The target is an HNH endonuclease from the TACK group.

Target sequence: MRMWMVNPKVMCRNHLLGEHAEIHMLVWNIDRDHSVKGYLDNGLLETHNLYNRHKELAQELRRRGYQHNSALDAKWKLAKKAGSIDKEKSLKELVRRCVKCKERYLKLFGTDH

Starting minibinder sequence: MTKIEILKKAIEEVEKGKGFAVMGYDYPYVLDDAGISKEEIQEYHDLTMEKVRNGEMSEEAKKAAIAILQKAIEKLEN

Co-folded model of the target and the binder:
């Protein structure tokens, strides 16, 4: 499980829906006092950004015409700072593993050679 | 809907290859409240992510996901 923290418009349908679902799982684990140390240590989670990231993903899902009917508790606006995600490294991994995300990235930010 | 009715409908939806079914993104809380372990909730998530990431669920994934839902129903009935 991970937060990507890349521009949601770069993300293919499956990665967009996937990160959105995994944020709910991360929130559930923290709500239950389950350890998330592995995600924090590996740059996969920023607890202070769960609320805002969920909001960004929900906005992009709605922009693409998906119905969104799940919310995070407002307490997550005040989540303690923990973890650090390297957004450039995250983007490189996303486009390396996913041809659809790479195509989207190039359409949005690519320049003709 | 009751918790048992929600879980029965989720079984029908998993049989059709749906990833999140009627429980939506609250499925970890629904399964937890029914007495499913953290490890089995993580397994259920991983199984449903086949649909999200690959566009479909294998028959093996469907069977495994349904087994967890059936276990939740059994725990609520006892």
């Amino acid at each position: 499980m991970r937060m990507w923290m890349v521009n949601p418009k770069v993300m293919c349908r499956n990665h967009l829906l996937g990160e959105h679902a995994e944020i709910h799982m991360l929130v559930w684990n923290i709500d239950r006092d389950h350890s998330v140390k592995g995600y924090l240590d590996n740059g996969l989670l920023e607890t202070h950004n769960l609320y805002n990231r969920h909001k960004e993903l929900a906005q992009e899902l709605r922009r693409r015409g998906y119905q969104h009917n799940s919310a995070l508790d407002a307490k997550w606006k005040l989540a303690k700072k923990a973890g650090s995600i390297d957004k450039e490294k995250s983007l490189k991994e996303l486009v390396r593993r996913c041809v659809k995300c790479k195509e989207r990235y190039l359409k949005l930010f690519g320049t003709d050679h | 809907m009751t918790k048992i009715e929600i879980l029965k409908k989720a079984i029908e939806e998993v049989e059709k290859g749906k990833g999140f079914a009627v429980m939506g993104y609250d499925y970890p809380y629904v399964l937890d409240d029914a007495g499913i372990s953290k490890e089995e909730i993580q397994e259920y998530h991983d199984l449903t992510m086949e649909k999200v990431r690959n566009g479909e669920m294998s028959e093996e994934a469907k069977k495994a996901a349904i087994a967890i839902l059936q276990k939740a129903i059994e725990k609520l009935e006892n």

Every structure and binding outcome here is a computed prediction, with nothing measured.

## Candidate 1

Q: Replace the binder's Phe20 with Leu and Met23 with Asp. Is predicted binding increased, decreased or unchanged?

A: Increased. Both replacements sit in a loop. Phe20 rests against target Ala21, whereas Leu20 meets target Leu17. Met23 has no lasting partner, while the polar Asp23 grazes target Gln67. The binder also shifts, drawing its Tyr25 away from target His20, Ala21 and His24. Neither replacement can take the credit alone. Both carry forward into the reference, the best design so far, from which each new candidate is made.

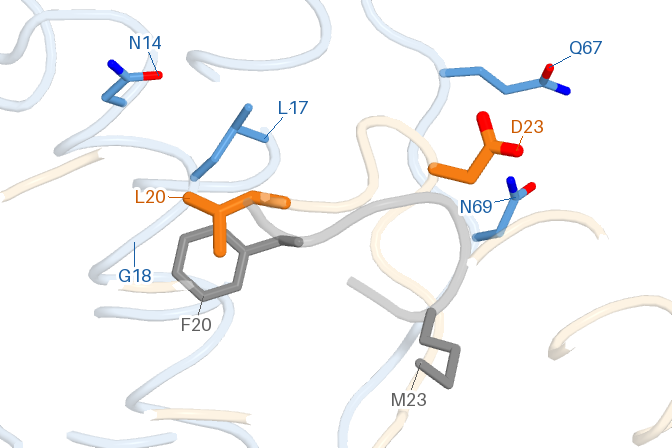
Phe20 to Leu and Met23 to Asp near target Leu17 and Gln67, with old side chains gray, new ones orange and target residues blue. Throughout, dashed lines are the polar contacts of just the one model drawn; a bond that most other predictions lack is treated as absent in the text.

## Candidate 2

Q: We need a binder at least as good as the reference. Does Tyr29 to Lys with Ile41 to Asn clear that bar?

A: No, it is predicted to fall far short. In the binder's second helix, Tyr29 lies against target Val27, Trp28, Asp31 and Arg32 and hydrogen-bonds to Asp31. In the third helix, Ile41 covers target Met25 and Trp28. The candidate has no reliable placement, perhaps because charged and polar side chains suit this largely hydrophobic patch poorly.

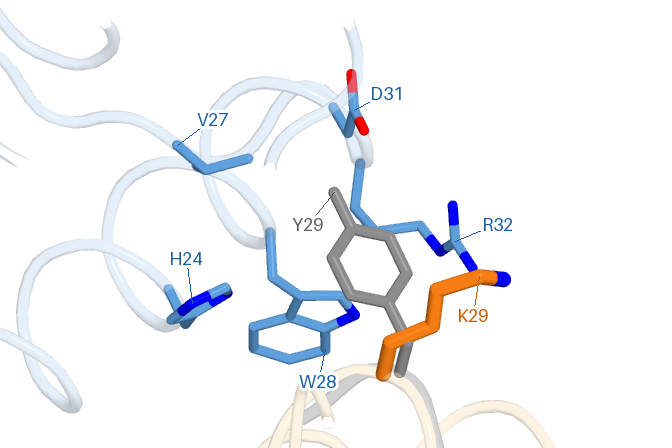
Tyr29 to Lys, overlaid on the reference pose beside target Trp28, Asp31 and Arg32.

## Candidate 3

Q: With Tyr25 to Asn, does the binder become less sticky toward the target?

A: Yes, far less sticky in the prediction. This loop tyrosine only brushes target Ser70, yet with Asn the binder finds no convincing way to dock. So light a contact does not explain the loss, though the ring may help shape the loop.

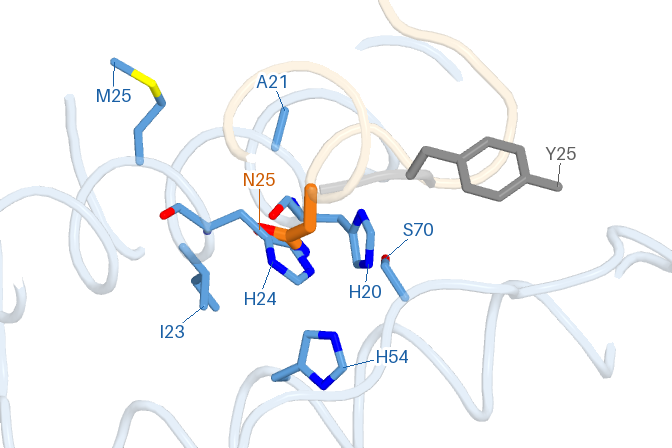
Tyr25 to Asn, overlaid on the reference pose near target His20, His24 and Ser70.

## Candidate 4

Q: Does Asp23 to Leu strengthen the binder's hold on the target?

A: No, predicted binding gets weaker. The light touch on target Gln67 disappears, and Leu finds no steady partner. The binder shifts and its Tyr25 returns to target His20, Ala21 and His24, without making up the difference. This loop position seems to suit a small, charged side chain better than a hydrophobic one.

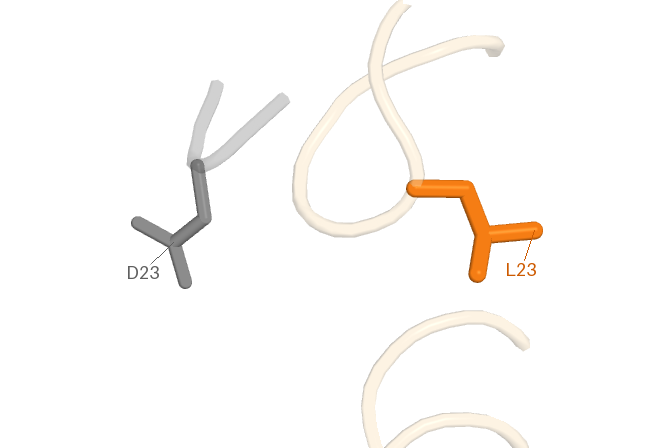
Asp23 to Leu, with no target residue close enough to draw.

## Candidate 5

Q: Take Met49 to Phe with Lys51 to Gln. Is predicted binding increased, decreased or unchanged?

A: Greatly decreased. From the binder's third helix, Met49 fits against target Gly18 and Glu22, and Lys51 skims target Asn14. The candidate's position is uncertain. A rigid ring may fit badly where flexible methionine lies close to the target helix, but the two replacements cannot be separated.

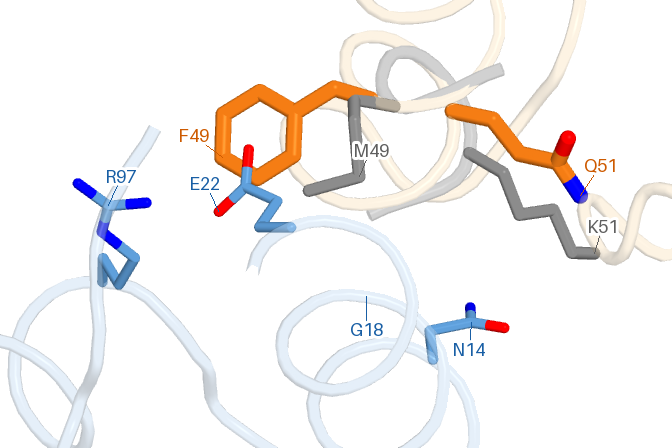
Met49 to Phe and Lys51 to Gln, overlaid on the reference pose by target Asn14, Gly18 and Glu22.

## Candidate 6

Q: Does a binder with Pro28 to Ala and Tyr29 to Trp at least match the reference?

A: No, its predicted binding falls far below. Binder Pro28 nestles among target His24, Met25 and Trp28, while binder Tyr29 hydrogen-bonds to target Asp31. No dependable complex emerges after the change. Ala offers less surface and Trp is bulkier and lacks the hydroxyl, so either could spoil the second helix's fit.

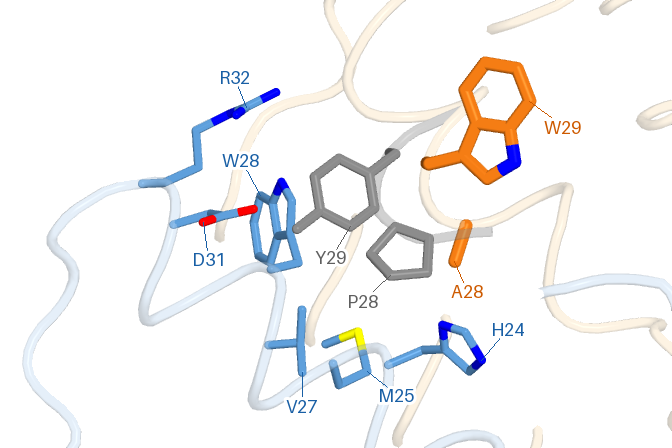
Pro28 to Ala and Tyr29 to Trp, overlaid on the reference pose by target His24, Trp28 and Asp31.

## Candidate 7

Q: With Ile36 to Met, does the binder become less sticky?

A: No, it is predicted to become stickier. Position 36 lies in the loop between the binder's second and third helices, and neither side chain keeps in contact with the target. The contacts offer no explanation, although unbranched Met might let those helices settle differently. Met36 joins Leu20 and Asp23 in the reference.

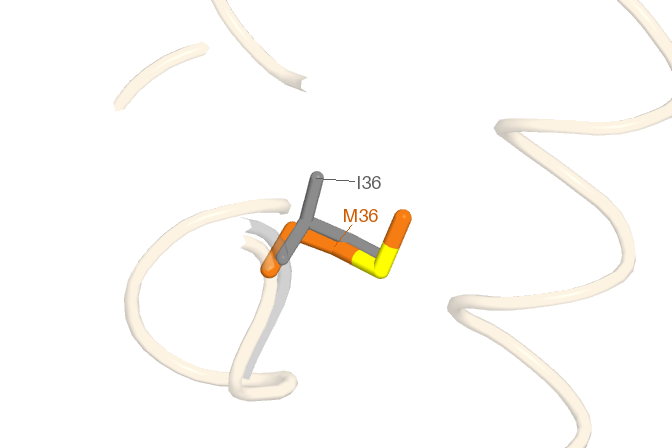
Ile36 to Met, with no target residue near enough to show.

## Candidate 8

Q: Do Tyr25 to Gly and Lys38 to Arg strengthen the binder's hold?

A: No, modelled binding gets much weaker. In the current reference, Tyr25 leans on target Asn69, and Lys38, in the third helix, lies against target Trp28 and His34. The candidate cannot be placed with confidence. Glycine may slacken the loop, and arginine's broader tip may disturb the fit.

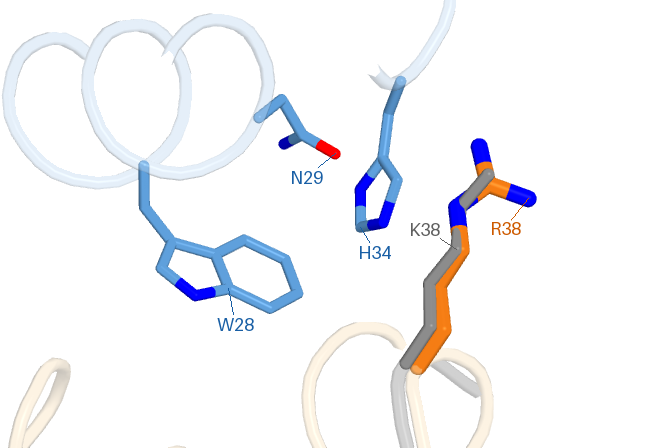
Lys38 to Arg, overlaid on the reference pose beside target Trp28 and His34.

## Candidate 9

Q: Pair Lys38 to Arg with Gln42 to Glu. Does predicted binding rise, fall or stay level?

A: It falls sharply. Binder Gln42, a helical turn beyond Lys38, lightly touches target Met1 and Met25. No trustworthy arrangement is found for the candidate. A charge beside those methionines could be costly, but so could the change next to target Trp28 and His34.

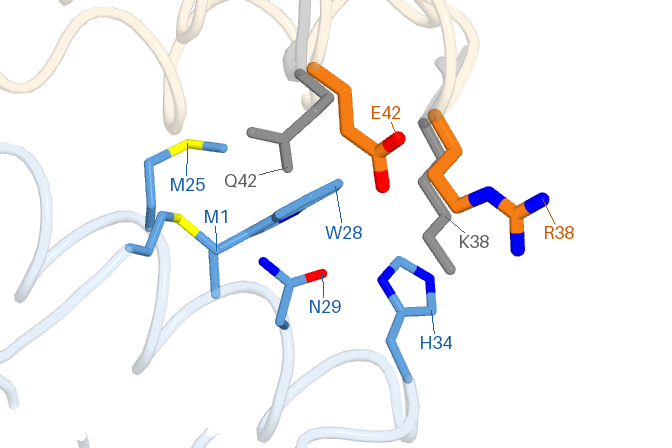
Lys38 to Arg and Gln42 to Glu, overlaid on the reference pose near target Met1, Met25, Trp28 and His34.

## Candidate 10

Q: The reference sets the bar. Does Gln42 to Arg clear it?

A: No, the prediction puts it far below. The faint contact with target Met1 and Met25 gives way to an uncertain docking. This lone replacement shows that a marginal contact position can still be selective, perhaps because a long, charged side chain is hard to accommodate beside the methionines.

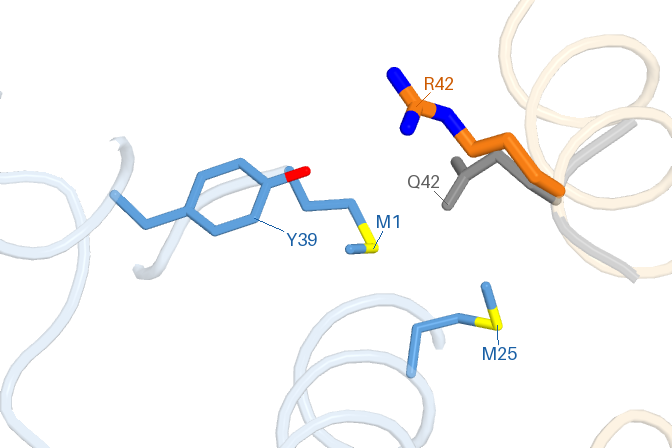
Gln42 to Arg, overlaid on the reference pose near target Met1, Met25 and Tyr39.

## Candidate 11

Q: With Ala21 to Ser and Tyr25 to Gly, is the binder less sticky?

A: Yes, it is expected to be much less sticky. The binder's Ala21 has no regular target partner, but Gly removes the ring that rests on target Asn69. The candidate has no well-defined seat on the target, which again fits a role for Tyr25 in supporting the loop.

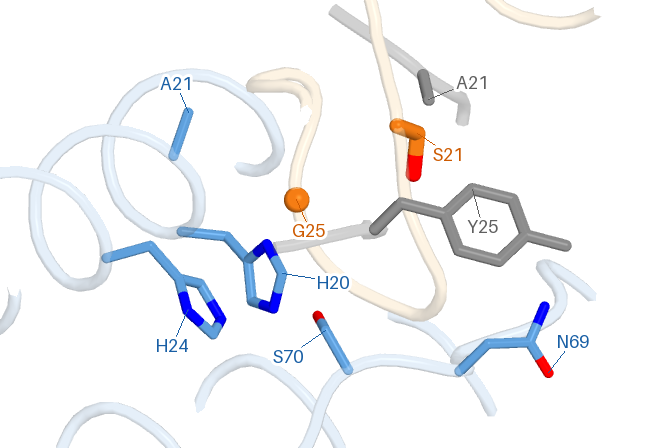
Ala21 to Ser and Tyr25 to Gly, overlaid on the reference pose near target His24, Asn69 and Ser70.

## Candidate 12

Q: Do Lys38 to Arg and Asn78 to Gln tighten the binder's grip?

A: No, the computed grip is far weaker. Arg38 keeps the contacts with target Trp28 and His34 and even adds a hydrogen bond to His34. But the binder moves: its Asp23 loses a backbone hydrogen bond with target Asn69, and its Asp26 loses both packing and a hydrogen bond with target His24. Position 78, the binder's last, makes no steady contact in either form, so Arg38 is the likelier cause, though unproven. A bond gained locally can come with greater losses elsewhere.

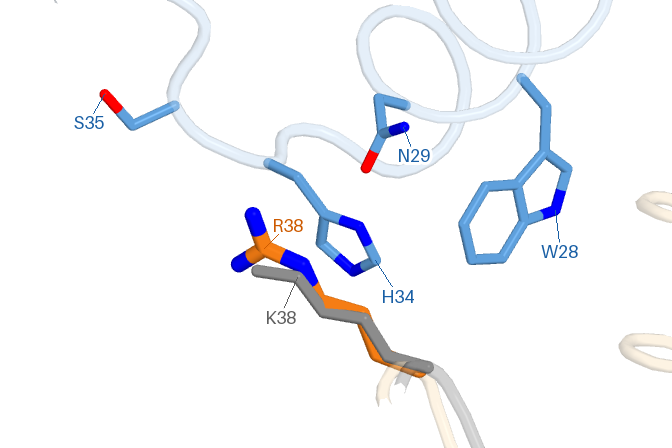
Lys38 to Arg beside target Trp28, Asn29, His34 and Ser35.

## Candidate 13

Q: Take the binder's Ala21 to Ser alone. Is predicted binding increased, decreased or unchanged?

A: Decreased. Neither side chain steadily engages the target from this loop, so contacts do not account for it. The loss is milder than in candidate 11, suggesting that Tyr25 to Gly does harm of its own there.

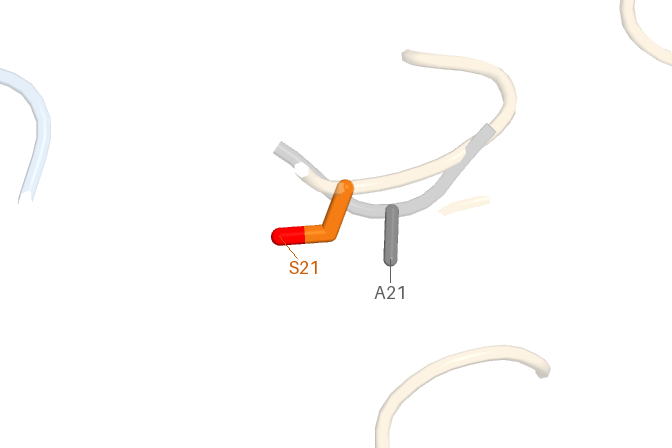
Ala21 to Ser, with no target residue within drawing range.

## Candidate 14

Q: Is a binder with Met49 to Lys and Val52 to Gln at least as good as the reference?

A: No, it is predicted to be far worse. Along the third helix, Met49 meets target Gly18 and Glu22, and Val52 meets target Asn14 and His15. Lys might seem a natural partner for that glutamate, yet no credible complex results. This stretch appears to favor nonpolar packing, even against polar target residues.

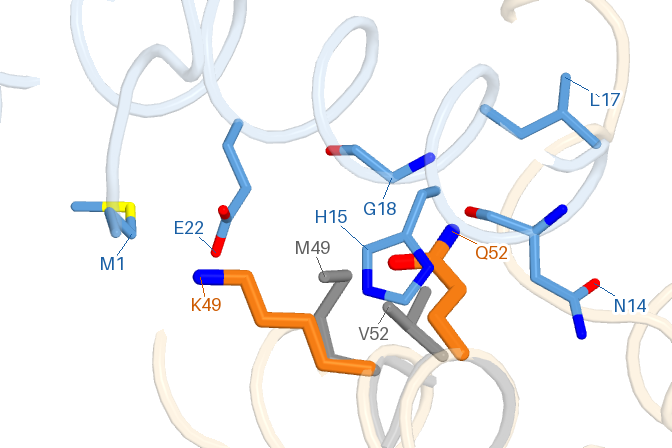
Met49 to Lys and Val52 to Gln, overlaid on the reference pose by target Asn14, His15, Gly18 and Glu22.

## Candidate 15

Q: Does Gly55 to Pro make the binder less sticky?

A: Yes, predicted stickiness drops steeply. Gly55, in the loop after the third helix, just reaches target Asn14. With Pro, the binder is repositioned and this residue grazes target Trp28 instead, across the site. Proline may forbid a backbone turn that glycine allows.

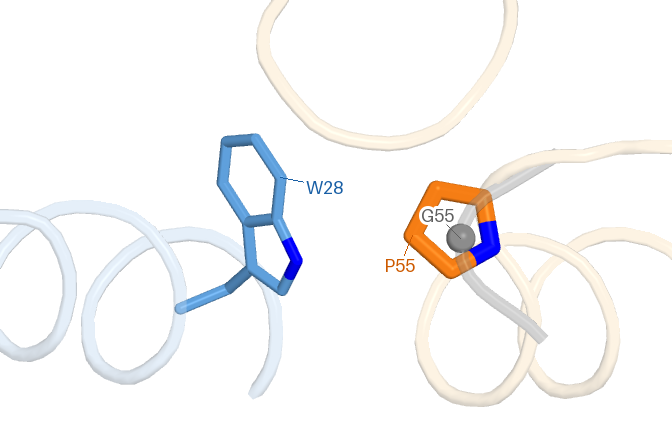
Gly55 to Pro near target Trp28, with the old binder laid onto the new pose.

## Candidate 16

Q: Does Ile41 to Val strengthen how the binder holds on?

A: No, its modelled hold is much weaker. Ile41 presses against target Met25 and Trp28, whereas Val41, in a shifted binder, only skims target Arg13, Asn14 and Leu17. The hydrogen bonds from binder Asp23 and Asp26 go too. Valine is just one carbon smaller, which suggests that this hydrophobic patch needs to be filled closely.

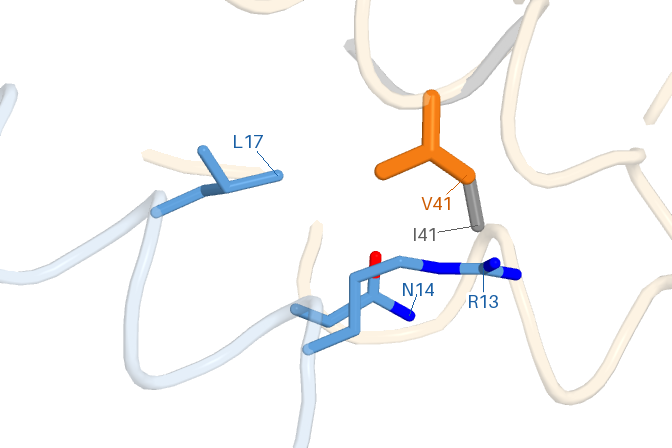
Ile41 to Val near target Arg13, Asn14 and Leu17, with the old binder laid onto the new pose.

## Candidate 17

Q: Combine Leu20 to Phe with Tyr29 to Leu. Does predicted binding increase, decrease or stay the same?

A: It decreases greatly. Binder Leu20, which brushes target Leu17 and Ala21, reverts to its starting identity. Leu29 lacks both the ring that spans target Val27, Trp28 and Arg32 and a hydroxyl to offer target Asp31. The docking becomes unreliable, plausibly because hydrophobicity alone cannot stand in for tyrosine, though Phe20 may contribute.

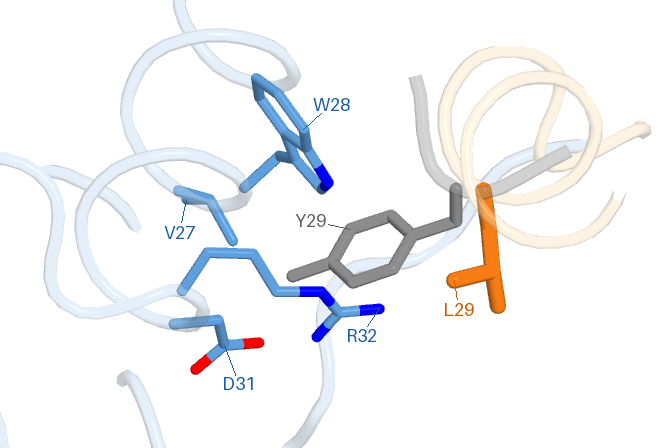
Tyr29 to Leu, overlaid on the reference pose by target Val27, Trp28, Asp31 and Arg32.

## Candidate 18

Q: Does Tyr25 to Ala with Gln42 to Glu measure up to the reference?

A: No, it misses by a wide margin in the prediction. Ala removes the ring beside target Asn69, and Glu brings a charge toward target Met1 and Met25. The binder's placement is unresolved, and either replacement could be responsible.

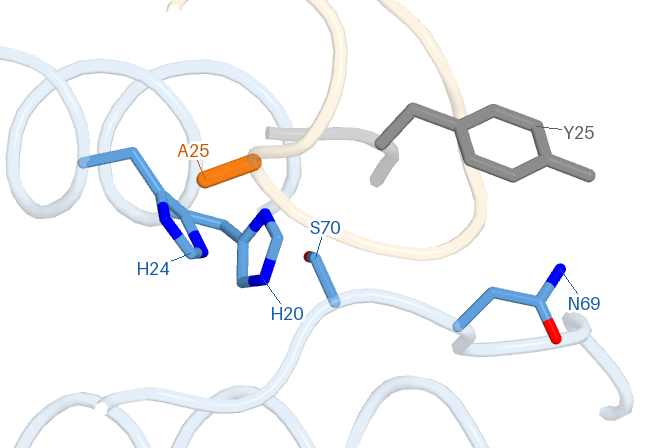
Tyr25 to Ala, overlaid on the reference pose near target His24, Asn69 and Ser70.

## Candidate 19

Q: With His45 to Tyr, does the binder become less sticky?

A: Yes, it is computed to be far less sticky. His45, in the third helix, sits among target Met1, Ala21, Glu22 and Met25 and hydrogen-bonds to Glu22. Tyr keeps all of this except the Ala21 contact, but the binder shifts. Its Asp23 loses the backbone bond to target Asn69, its Asp26 stops packing against target His24, and its Met49 leaves target Glu22. The larger ring probably pushes these other contacts out of register.

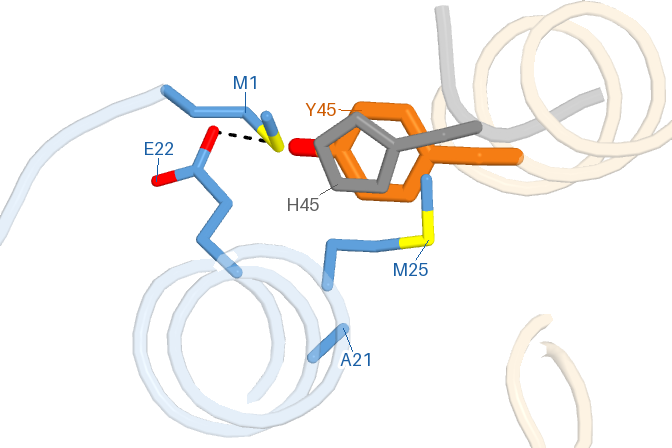
His45 to Tyr among target Met1, Ala21, Glu22 and Met25.

## What the predictions favor

The best design overall is candidate 7, carrying Phe20 to Leu, Met23 to Asp and Ile36 to Met. Its predicted binding is far better than the starting design's, and its interface is modelled with confidence.

Final sequence: MTKIEILKKAIEEVEKGKGLAVDGYDYPYVLDDAGMSKEEIQEYHDLTMEKVRNGEMSEEAKKAAIAILQKAIEKLEN

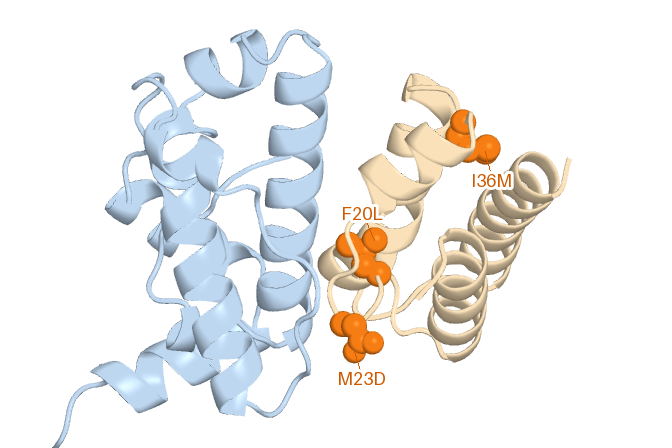
The whole final complex, with the target pale blue, the binder pale orange and side chains that differ from the start as orange spheres.

The predictions favor close hydrophobic packing around target Met25 and Trp28, supplied by binder Tyr27, Pro28, Tyr29 and Ile41, with Lys38 alongside. Polar links border this patch. Binder Tyr29 hydrogen-bonds to target Asp31, and binder Asp32 hydrogen-bonds to target Trp28 and forms a salt bridge with target Arg32. Farther along, the favored binder has a compact His45 bonded to target Glu22, followed by nonpolar Met49 and Val52.

In the binder's loop, the predictions favor Asp23, whose backbone pairs with target Asn69, together with a small Ala21 and an aromatic Tyr25, while Asp26 bonds to target His24. They also prefer Met to Ile at binder position 36, despite its lack of steady target contact.

They disfavor shrinking the binder's Tyr25 or Ile41, enlarging His45, placing Arg at 42 or putting Pro at 55. Glu at 42 and replacements at Pro28, Tyr29, Lys38, Met49, Lys51 and Val52 also fare badly, though these are seen only in pairs. Throughout, the favored side chains are those that fit their own site while letting the loop and both contacting helices stay seated together.